# Tuning an antibody against ribosomal protein uS8

The starting design is an antibody Fv that sits on a charged, partly helical face of the bacterial small ribosomal subunit protein uS8.

Target: MSRTDPIADFITVLRNGVRAGRTEVTFPHSRMNESIARLLGREGFIERVEVTNQPGKRRFRRKWLRVHLRYFDELRRDSPLSHIGRVSKPGLRVYRGHKELPPVRGGSGVRIVSTSQGVITDIEARRRGIGGEVLVEVW

Starting design: VH: QVQLVQSGAEVKKPGASVKVSCKAFGYTFTRYPIHWVRQAPGQGLEWVGWINLKIGKTNYAQKFQGRVTMTRDTSISTAYMELSRLRSDDTAVYYCARTEAHLHDFDIWGQGTMVTVSS VL: DIQMTQSPSSVSASVGDRVTIACRASESIRFELNWYQQRPGKAPQLLIYAASYLQSGVPSRFSGSGSGTDFTLTINSLQPEDFATYYCQQEWSNPYTFGGGTKLEIK

Backbone model:
Amino acid sequence: MSRTDPIADFITVLRNGVRAGRTEVTFPHSRMNESIARLLGREGFIERVEVTNQPGKRRFRRKWLRVHLRYFDELRRDSPLSHIGRVSKPGLRVYRGHKELPPVRGGSGVRIVSTSQGVITDIEARRRGIGGEVLVEVW
Amino acid sequence: QVQLVQSGAEVKKPGASVKVSCKAFGYTFTRYPIHWVRQAPGQGLEWVGWINLKIGKTNYAQKFQGRVTMTRDTSISTAYMELSRLRSDDTAVYYCARTEAHLHDFDIWGQGTMVTVSS
Amino acid sequence: DIQMTQSPSSVSASVGDRVTIACRASESIRFELNWYQQRPGKAPQLLIYAASYLQSGVPSRFSGSGSGTDFTLTINSLQPEDFATYYCQQEWSNPYTFGGGTKLEIK
């Protein structure tokens, strides 16, 4: 049985897509990766995410994430998504209380945290007085 | 102190345009998007759209697409909303509102700008 | 777009009463619901964020609860200054839609 980290794989697809100047990327759906992507969109790192069936697929209910990448320029050389990294990993989980979530890069970046209220930013978690598993960091 | 100060009331004829300003004080202007929300007399709140102040990218409610333009001047920490081809049902108080960075609740509101469209 | 439905549209109550206002979303918005108070002639003010968290400076007689699609705002001991209109607003998905409002009137 292959050991996989779908979060790590997803953020690698995002990073590679931005570096290649792509307008969009796709990845198999999961609720966790959908939550991460929607948060990235709300924070302005990507344009948006859609959940879609692949064209040409039969009526089978396989879903995909379609992520529309964001750039500052028409030549797609500069993106607001300059860094995205895995923090908590299957072999080494990282949990933080709300007081252990200092600002990322003086507030210009965020950590994405899995909490009892769902997947939220470290800024939201701190404001709500809750902690969780730190999934990714982004700036 | 953190606040948003809007331009004064406007009276316009149908078919004209109006441009409302929203000046920010007490914080780094480009770190927080500005949303525009309007309220017709005796009615509820209606979201018009938002602007990312760092890059100038906008997102408008479909109802206003093609009639609204949101801009900013970062040198004077001022956001603008221009609404064209005014109709009598555009009569409303227009608010600008801010969210904190990486939050989406409107914690700071401008005082509102009354726009009256009458023949 | 996510539709936000408030009920009742208006309520009359006396000082000291407990008042409850409902807000329903057309699809799950998890905990991403805010409540605003708007006094006559004033801009709205944030009361509650993330369904149940009081904004700084908001009296403890205000409370919020709920998740998913069903949310409530409760005022436990109504004061004269609470005469206002109350709006819910979802922050889950753009556009960030508001409920139709609930006008709270003093008997």

Numbering is sequential along each chain, and antibody residues are marked heavy or light. CDR-H3 lies between target Arg42 and Glu43 and the helix bearing target Ile123, Glu124, Arg127 and Arg128. The light chain also meets this helix, while CDR-H2 reaches target Glu47 and Phe72.

All structures and outcomes here are computed rather than measured, with each effect judged by comparing predicted interfaces. Each mutant is built on and compared with the baseline, the best design so far.

## 1. Heavy histidine 104 to glutamate, light tyrosine 49 to tryptophan

Heavy His104 rests on target Arg42 and light Tyr49 on target Arg127, each hydrogen bonding to its partner's backbone. The pair is computed to be strongly unfavorable. No reliable pose emerges, and the two effects cannot be separated.

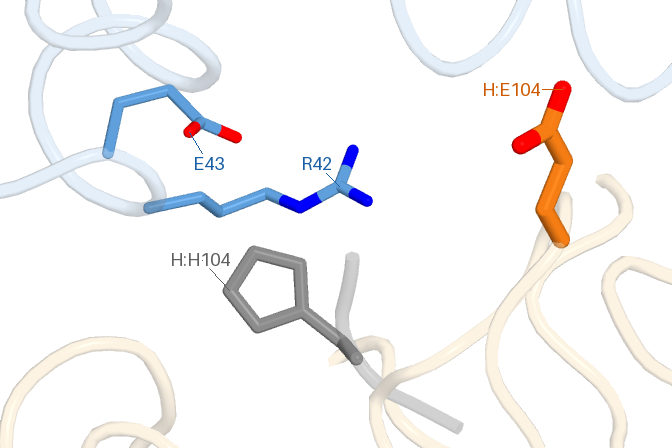
Heavy histidine 104 (gray) to glutamate (orange), overlaid on the earlier pose, with target Arg42 and Glu43 in blue. Each close-up shows one of several predicted models, with close polar atoms joined by dashes; the description keeps to bonds found in a majority of the models.

## 2. Heavy arginine 31 to tyrosine, light glutamate 32 to aspartate

Heavy Arg31 hydrogen bonds to the backbone of target Gly107, and light Glu32 forms a salt bridge with target Arg128. Changing both is computed to be very unfavorable. The antibody's placement becomes uncertain; losing either polar link could be responsible.

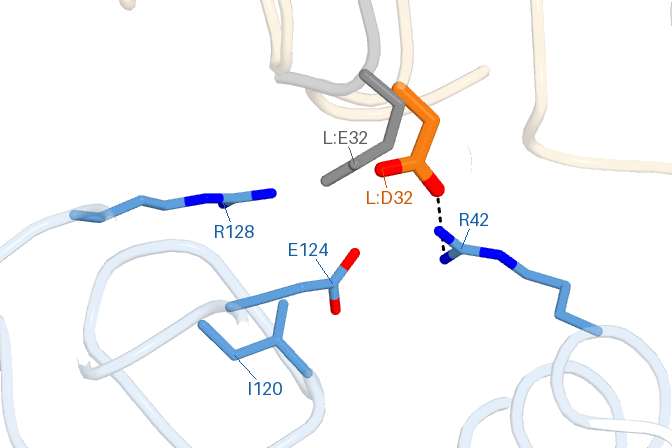
Light glutamate 32 to aspartate, with target Arg42, Glu124 and Arg128.

## 3. Light tyrosine 53 to proline

In CDR-L2, light Tyr53 lies against target Arg128 and hydrogen bonds to its backbone and to target Gln117. Proline is computed to be highly unfavorable. No dependable complex is predicted, perhaps because proline removes the aromatic ring and hydroxyl while constraining the loop.

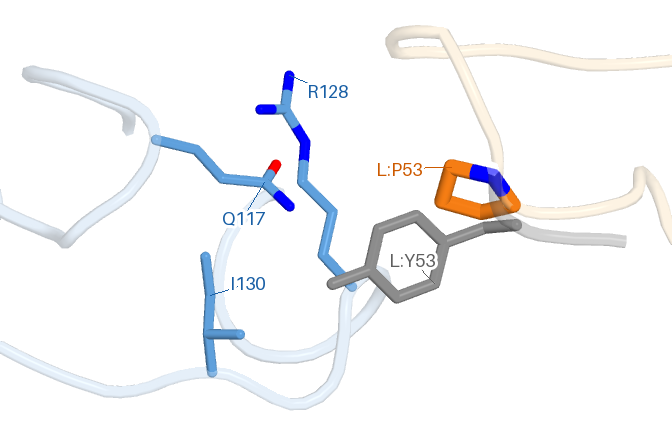
Light tyrosine 53 to proline, with target Gln117, Arg128 and Ile130.

## 4. Heavy lysine 57 to phenylalanine

Heavy Lys57, in CDR-H2, lies against target Glu47 in a salt bridge. The mutation is computed to be favorable and enters the baseline. The new ring nestles among target Arg70, Tyr71, Phe72 and Pro80. Covering this largely nonpolar patch probably returns more than an ion pair that competes with water.

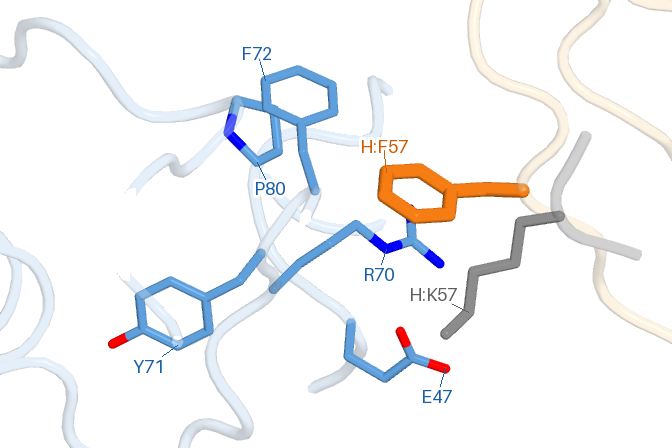
Heavy lysine 57 to phenylalanine, with target Glu47, Arg70, Tyr71, Phe72 and Pro80.

## 5. Light tyrosine 49 to aspartate

Light Tyr49 reaches target Arg127 from the framework. Aspartate here is computed to be strongly unfavorable. Without a trustworthy pose the reason is tentative, but a complementary charge seems a poor substitute for a broad ring.

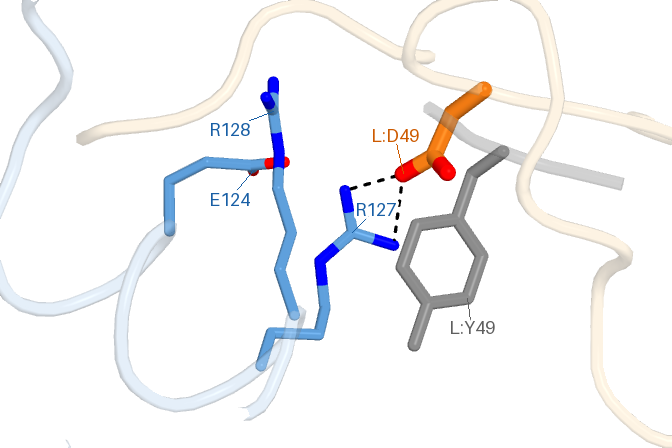
Light tyrosine 49 to aspartate, with target Glu124, Arg127 and Arg128.

## 6. Light asparagine 94 to leucine

Light Asn94, in CDR-L3, has no consistent contact with the target. Leucine is computed to be favorable and is kept. It only grazes target Gly41, but heavy His104 gains a hydrogen bond to target Glu43, and light Trp92 settles against target Ser35. The benefit may therefore be indirect, through the seating of nearby loops.

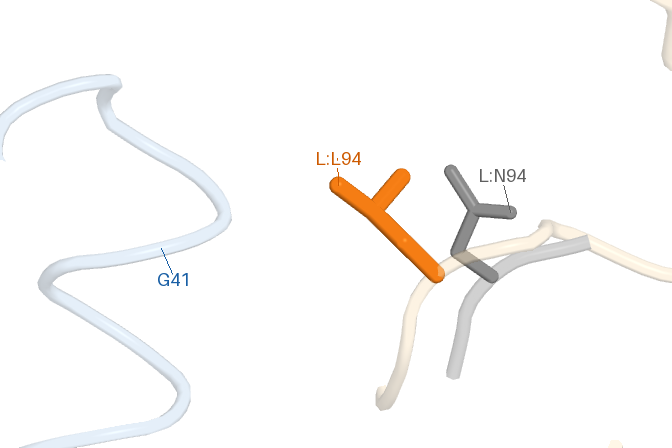
Light asparagine 94 to leucine, with target Gly41.

## 7. Heavy histidine 102 to leucine, light glutamate 91 to aspartate

Heavy His102 fits against target Glu43, Val110 and Ile123, hydrogen bonding to Glu43 and the Gly107 backbone. Light Glu91 makes a salt bridge and a backbone hydrogen bond with target Arg42, but sits near the like charge of target Glu124.

Together the mutations are computed to be about neutral, so the baseline stands. Heavy Leu102 retains only the nonpolar partners, and light Asp91 only the backbone bond. Lost polar contacts may offset relieved repulsion.

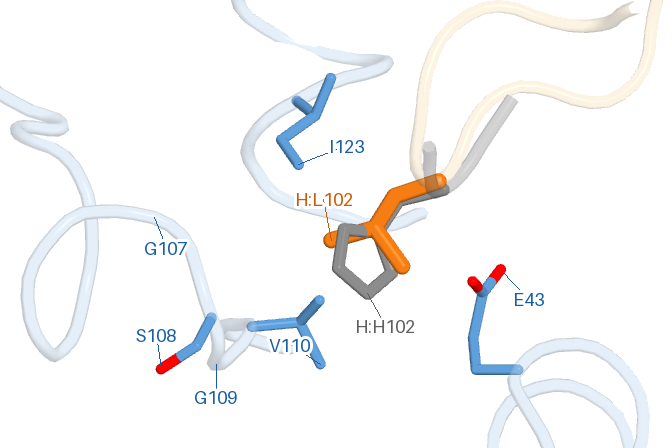
Heavy histidine 102 to leucine, with target Glu43, Gly107, Val110 and Ile123.

## 8. Light tyrosine 49 to glutamine

In this baseline, light Tyr49 still leans on target Arg127. The replacement is computed to be very unfavorable and leaves the pose unresolved. A flexible amide presumably lacks the flat surface that tyrosine offers arginine.

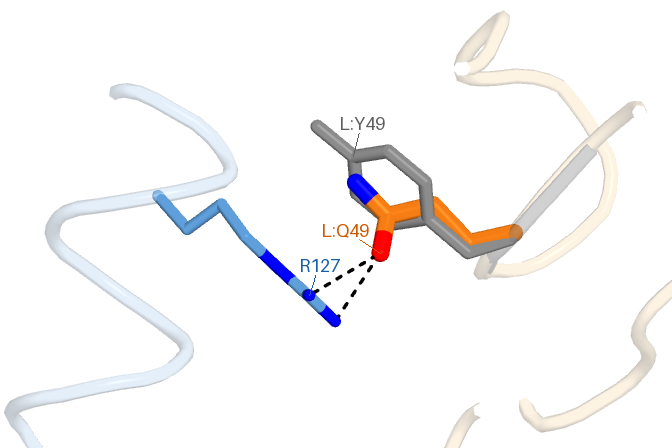
Light tyrosine 49 to glutamine, with target Arg127.

## 9. Light glutamate 91 to aspartate

Light Glu91, the CDR-L3 residue paired with target Arg42 and close to target Glu124, now changes alone. This mutant is computed to be favorable and becomes the baseline.

The shorter side chain gives up the salt bridge but escapes the like charge, and its backbone bond to target Arg42 persists. The backbone of heavy His102 also gains a hydrogen bond to target Thr121. Reduced repulsion is a likely cause, and the result suggests that heavy Leu102 cancels this benefit in mutant 7.

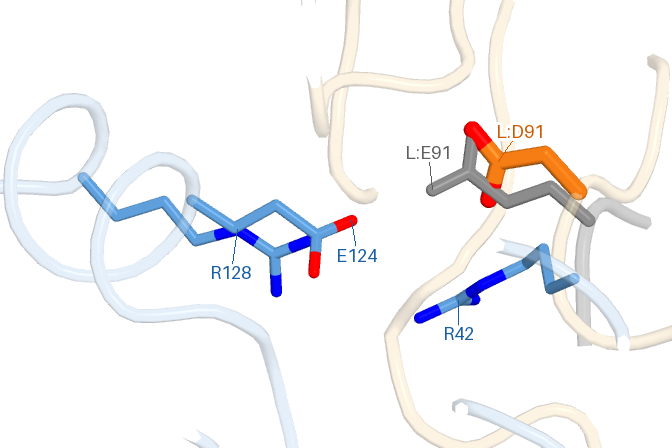
Light glutamate 91 to aspartate, with target Arg42, Glu124 and Arg128.

## 10. Light tyrosine 49 to aspartate

The ring of light Tyr49, lying against target Arg127, gives way to aspartate in the updated baseline. The effect is computed to be strongly unfavorable. A salt bridge to target Arg127 does form, but the ring's packing disappears, and light Tyr96 loses contact with target Arg42. Aromatic packing appears to matter more here than charge pairing.

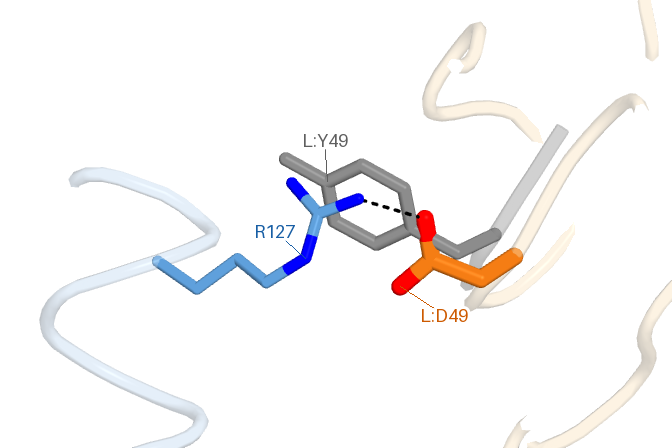
Light tyrosine 49 to aspartate, with target Arg127.

## 11. Heavy histidine 102 to valine

From CDR-H3, heavy His102 now engages target Glu43, Gly107, Val110, Thr121 and Ile123. Valine is computed to be highly unfavorable. It touches only target Glu43 and Ile123, without hydrogen bonds, and light Tyr96 parts from target Arg42. Valine probably shares leucine's lack of polar groups while also being too short to fill the site.

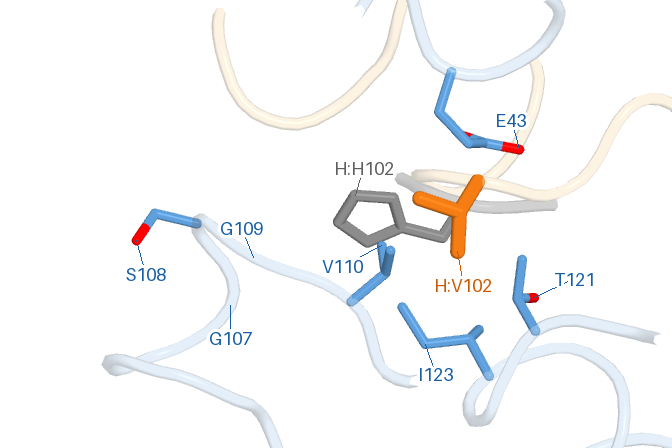
Heavy histidine 102 to valine, with target Glu43, Gly107, Val110, Thr121 and Ile123.

## 12. Heavy aspartate 105 to glutamine, light tyrosine 49 to tryptophan

Both residues meet target Arg127, heavy Asp105 through a salt bridge and light Tyr49 through packing. The combination is computed to make little difference and is not retained.

Heavy Gln105 hydrogen bonds to target Glu124 and Arg127, light Trp49 covers target Arg127 and Arg128, and light Trp92 adds a backbone bond to target Arg42. Another aromatic ring thus seems tolerable, at least in this pairing. That casts suspicion on heavy Glu104 in mutant 1, without isolating it.

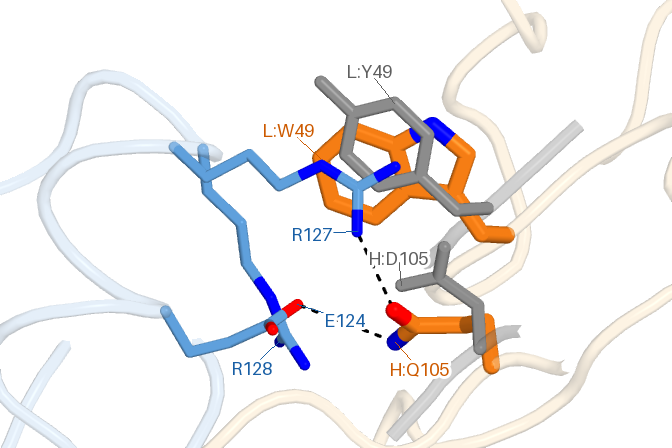
Light tyrosine 49 to tryptophan and heavy aspartate 105 to glutamine, with target Glu124, Arg127 and Arg128.

## 13. Heavy phenylalanine 57 to tryptophan

Heavy Phe57 occupies the patch formed by target Arg70, Tyr71, Phe72 and Pro80. Enlarging the ring is computed to be unfavorable. Tryptophan keeps the same partners, but heavy Trp50 leaves target Gly44, and backbone hydrogen bonds vanish from heavy Thr58 to target Arg70 and from heavy His102 to target Thr121. The extra bulk may shift the heavy chain's seating.

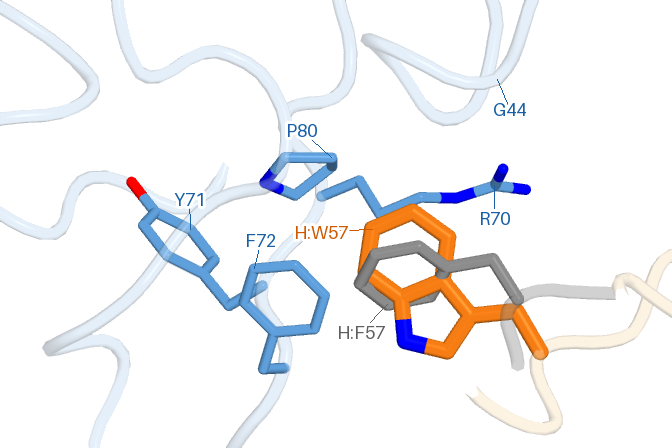
Heavy phenylalanine 57 to tryptophan, with target Gly44, Arg70, Tyr71, Phe72 and Pro80.

## 14. Heavy phenylalanine 106 to leucine, light arginine 30 to aspartate

Heavy Phe106, in CDR-H3, makes no lasting target contact, while light Arg30, in CDR-L1, brushes target Ser35, Gln117 and Gly118. The pair is computed to be favorable, and both mutations are kept.

Light Asp30 forms a salt bridge with target Arg31, which also gains hydrogen bonds with light Ser28. Heavy Leu106 remains without a steady target partner. Elsewhere, light Gln55 loses its bond to target Arg127, and heavy Asp105 replaces light Glu32 as the acid near target Glu124. The charge reversal is a plausible explanation, although the leucine may contribute indirectly.

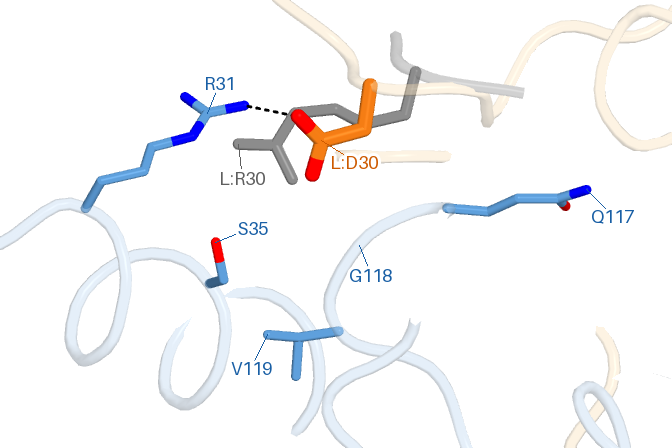
Light arginine 30 to aspartate, with target Arg31, Ser35, Gln117 and Gly118.

## The final design

Mutant 14 is the best overall: VH: QVQLVQSGAEVKKPGASVKVSCKAFGYTFTRYPIHWVRQAPGQGLEWVGWINLKIGFTNYAQKFQGRVTMTRDTSISTAYMELSRLRSDDTAVYYCARTEAHLHDLDIWGQGTMVTVSS VL: DIQMTQSPSSVSASVGDRVTIACRASESIDFELNWYQQRPGKAPQLLIYAASYLQSGVPSRFSGSGSGTDFTLTINSLQPEDFATYYCQQDWSLPYTFGGGTKLEIK

It carries heavy Phe57 and Leu106 with light Asp30, Asp91 and Leu94. Relative to the start, this set is computed to be strongly favorable, and its interface is predicted with confidence.

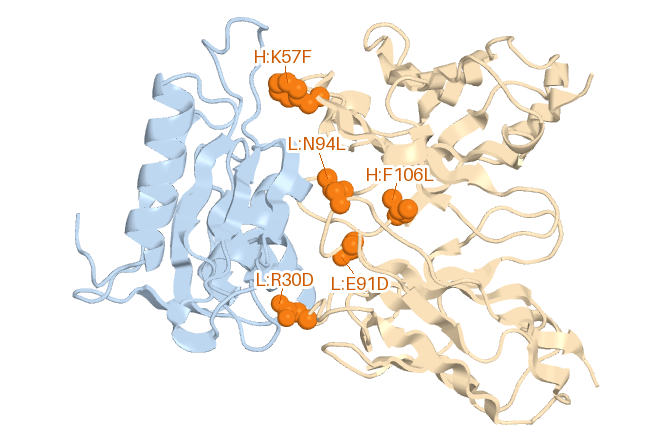
The final complex, with the target pale blue, the antibody pale orange and side chains that differ from the start as orange spheres.

## What uS8 wants from a binder

The predictions favor aromatic rings against the target's helical arginines: light Tyr49 on target Arg127 and light Tyr53 on target Arg128. At the center they favor histidine at heavy 102, which combines packing with a hydrogen bond to target Glu43, while heavy His104 covers target Arg42. Phenylalanine at heavy 57 suits the patch around target Phe72, a short acid at light 91 stays clear of target Glu124, and leucine is preferred to asparagine at light 94. An acid at light 30 complements target Arg31, though it is tested only alongside heavy Leu106.

The predictions argue against aspartate or glutamine at light 49, proline at light 53, valine at heavy 102 and extra bulk at heavy 57. Even on this charged surface, a salt bridge can be worth less than a well-fitted ring.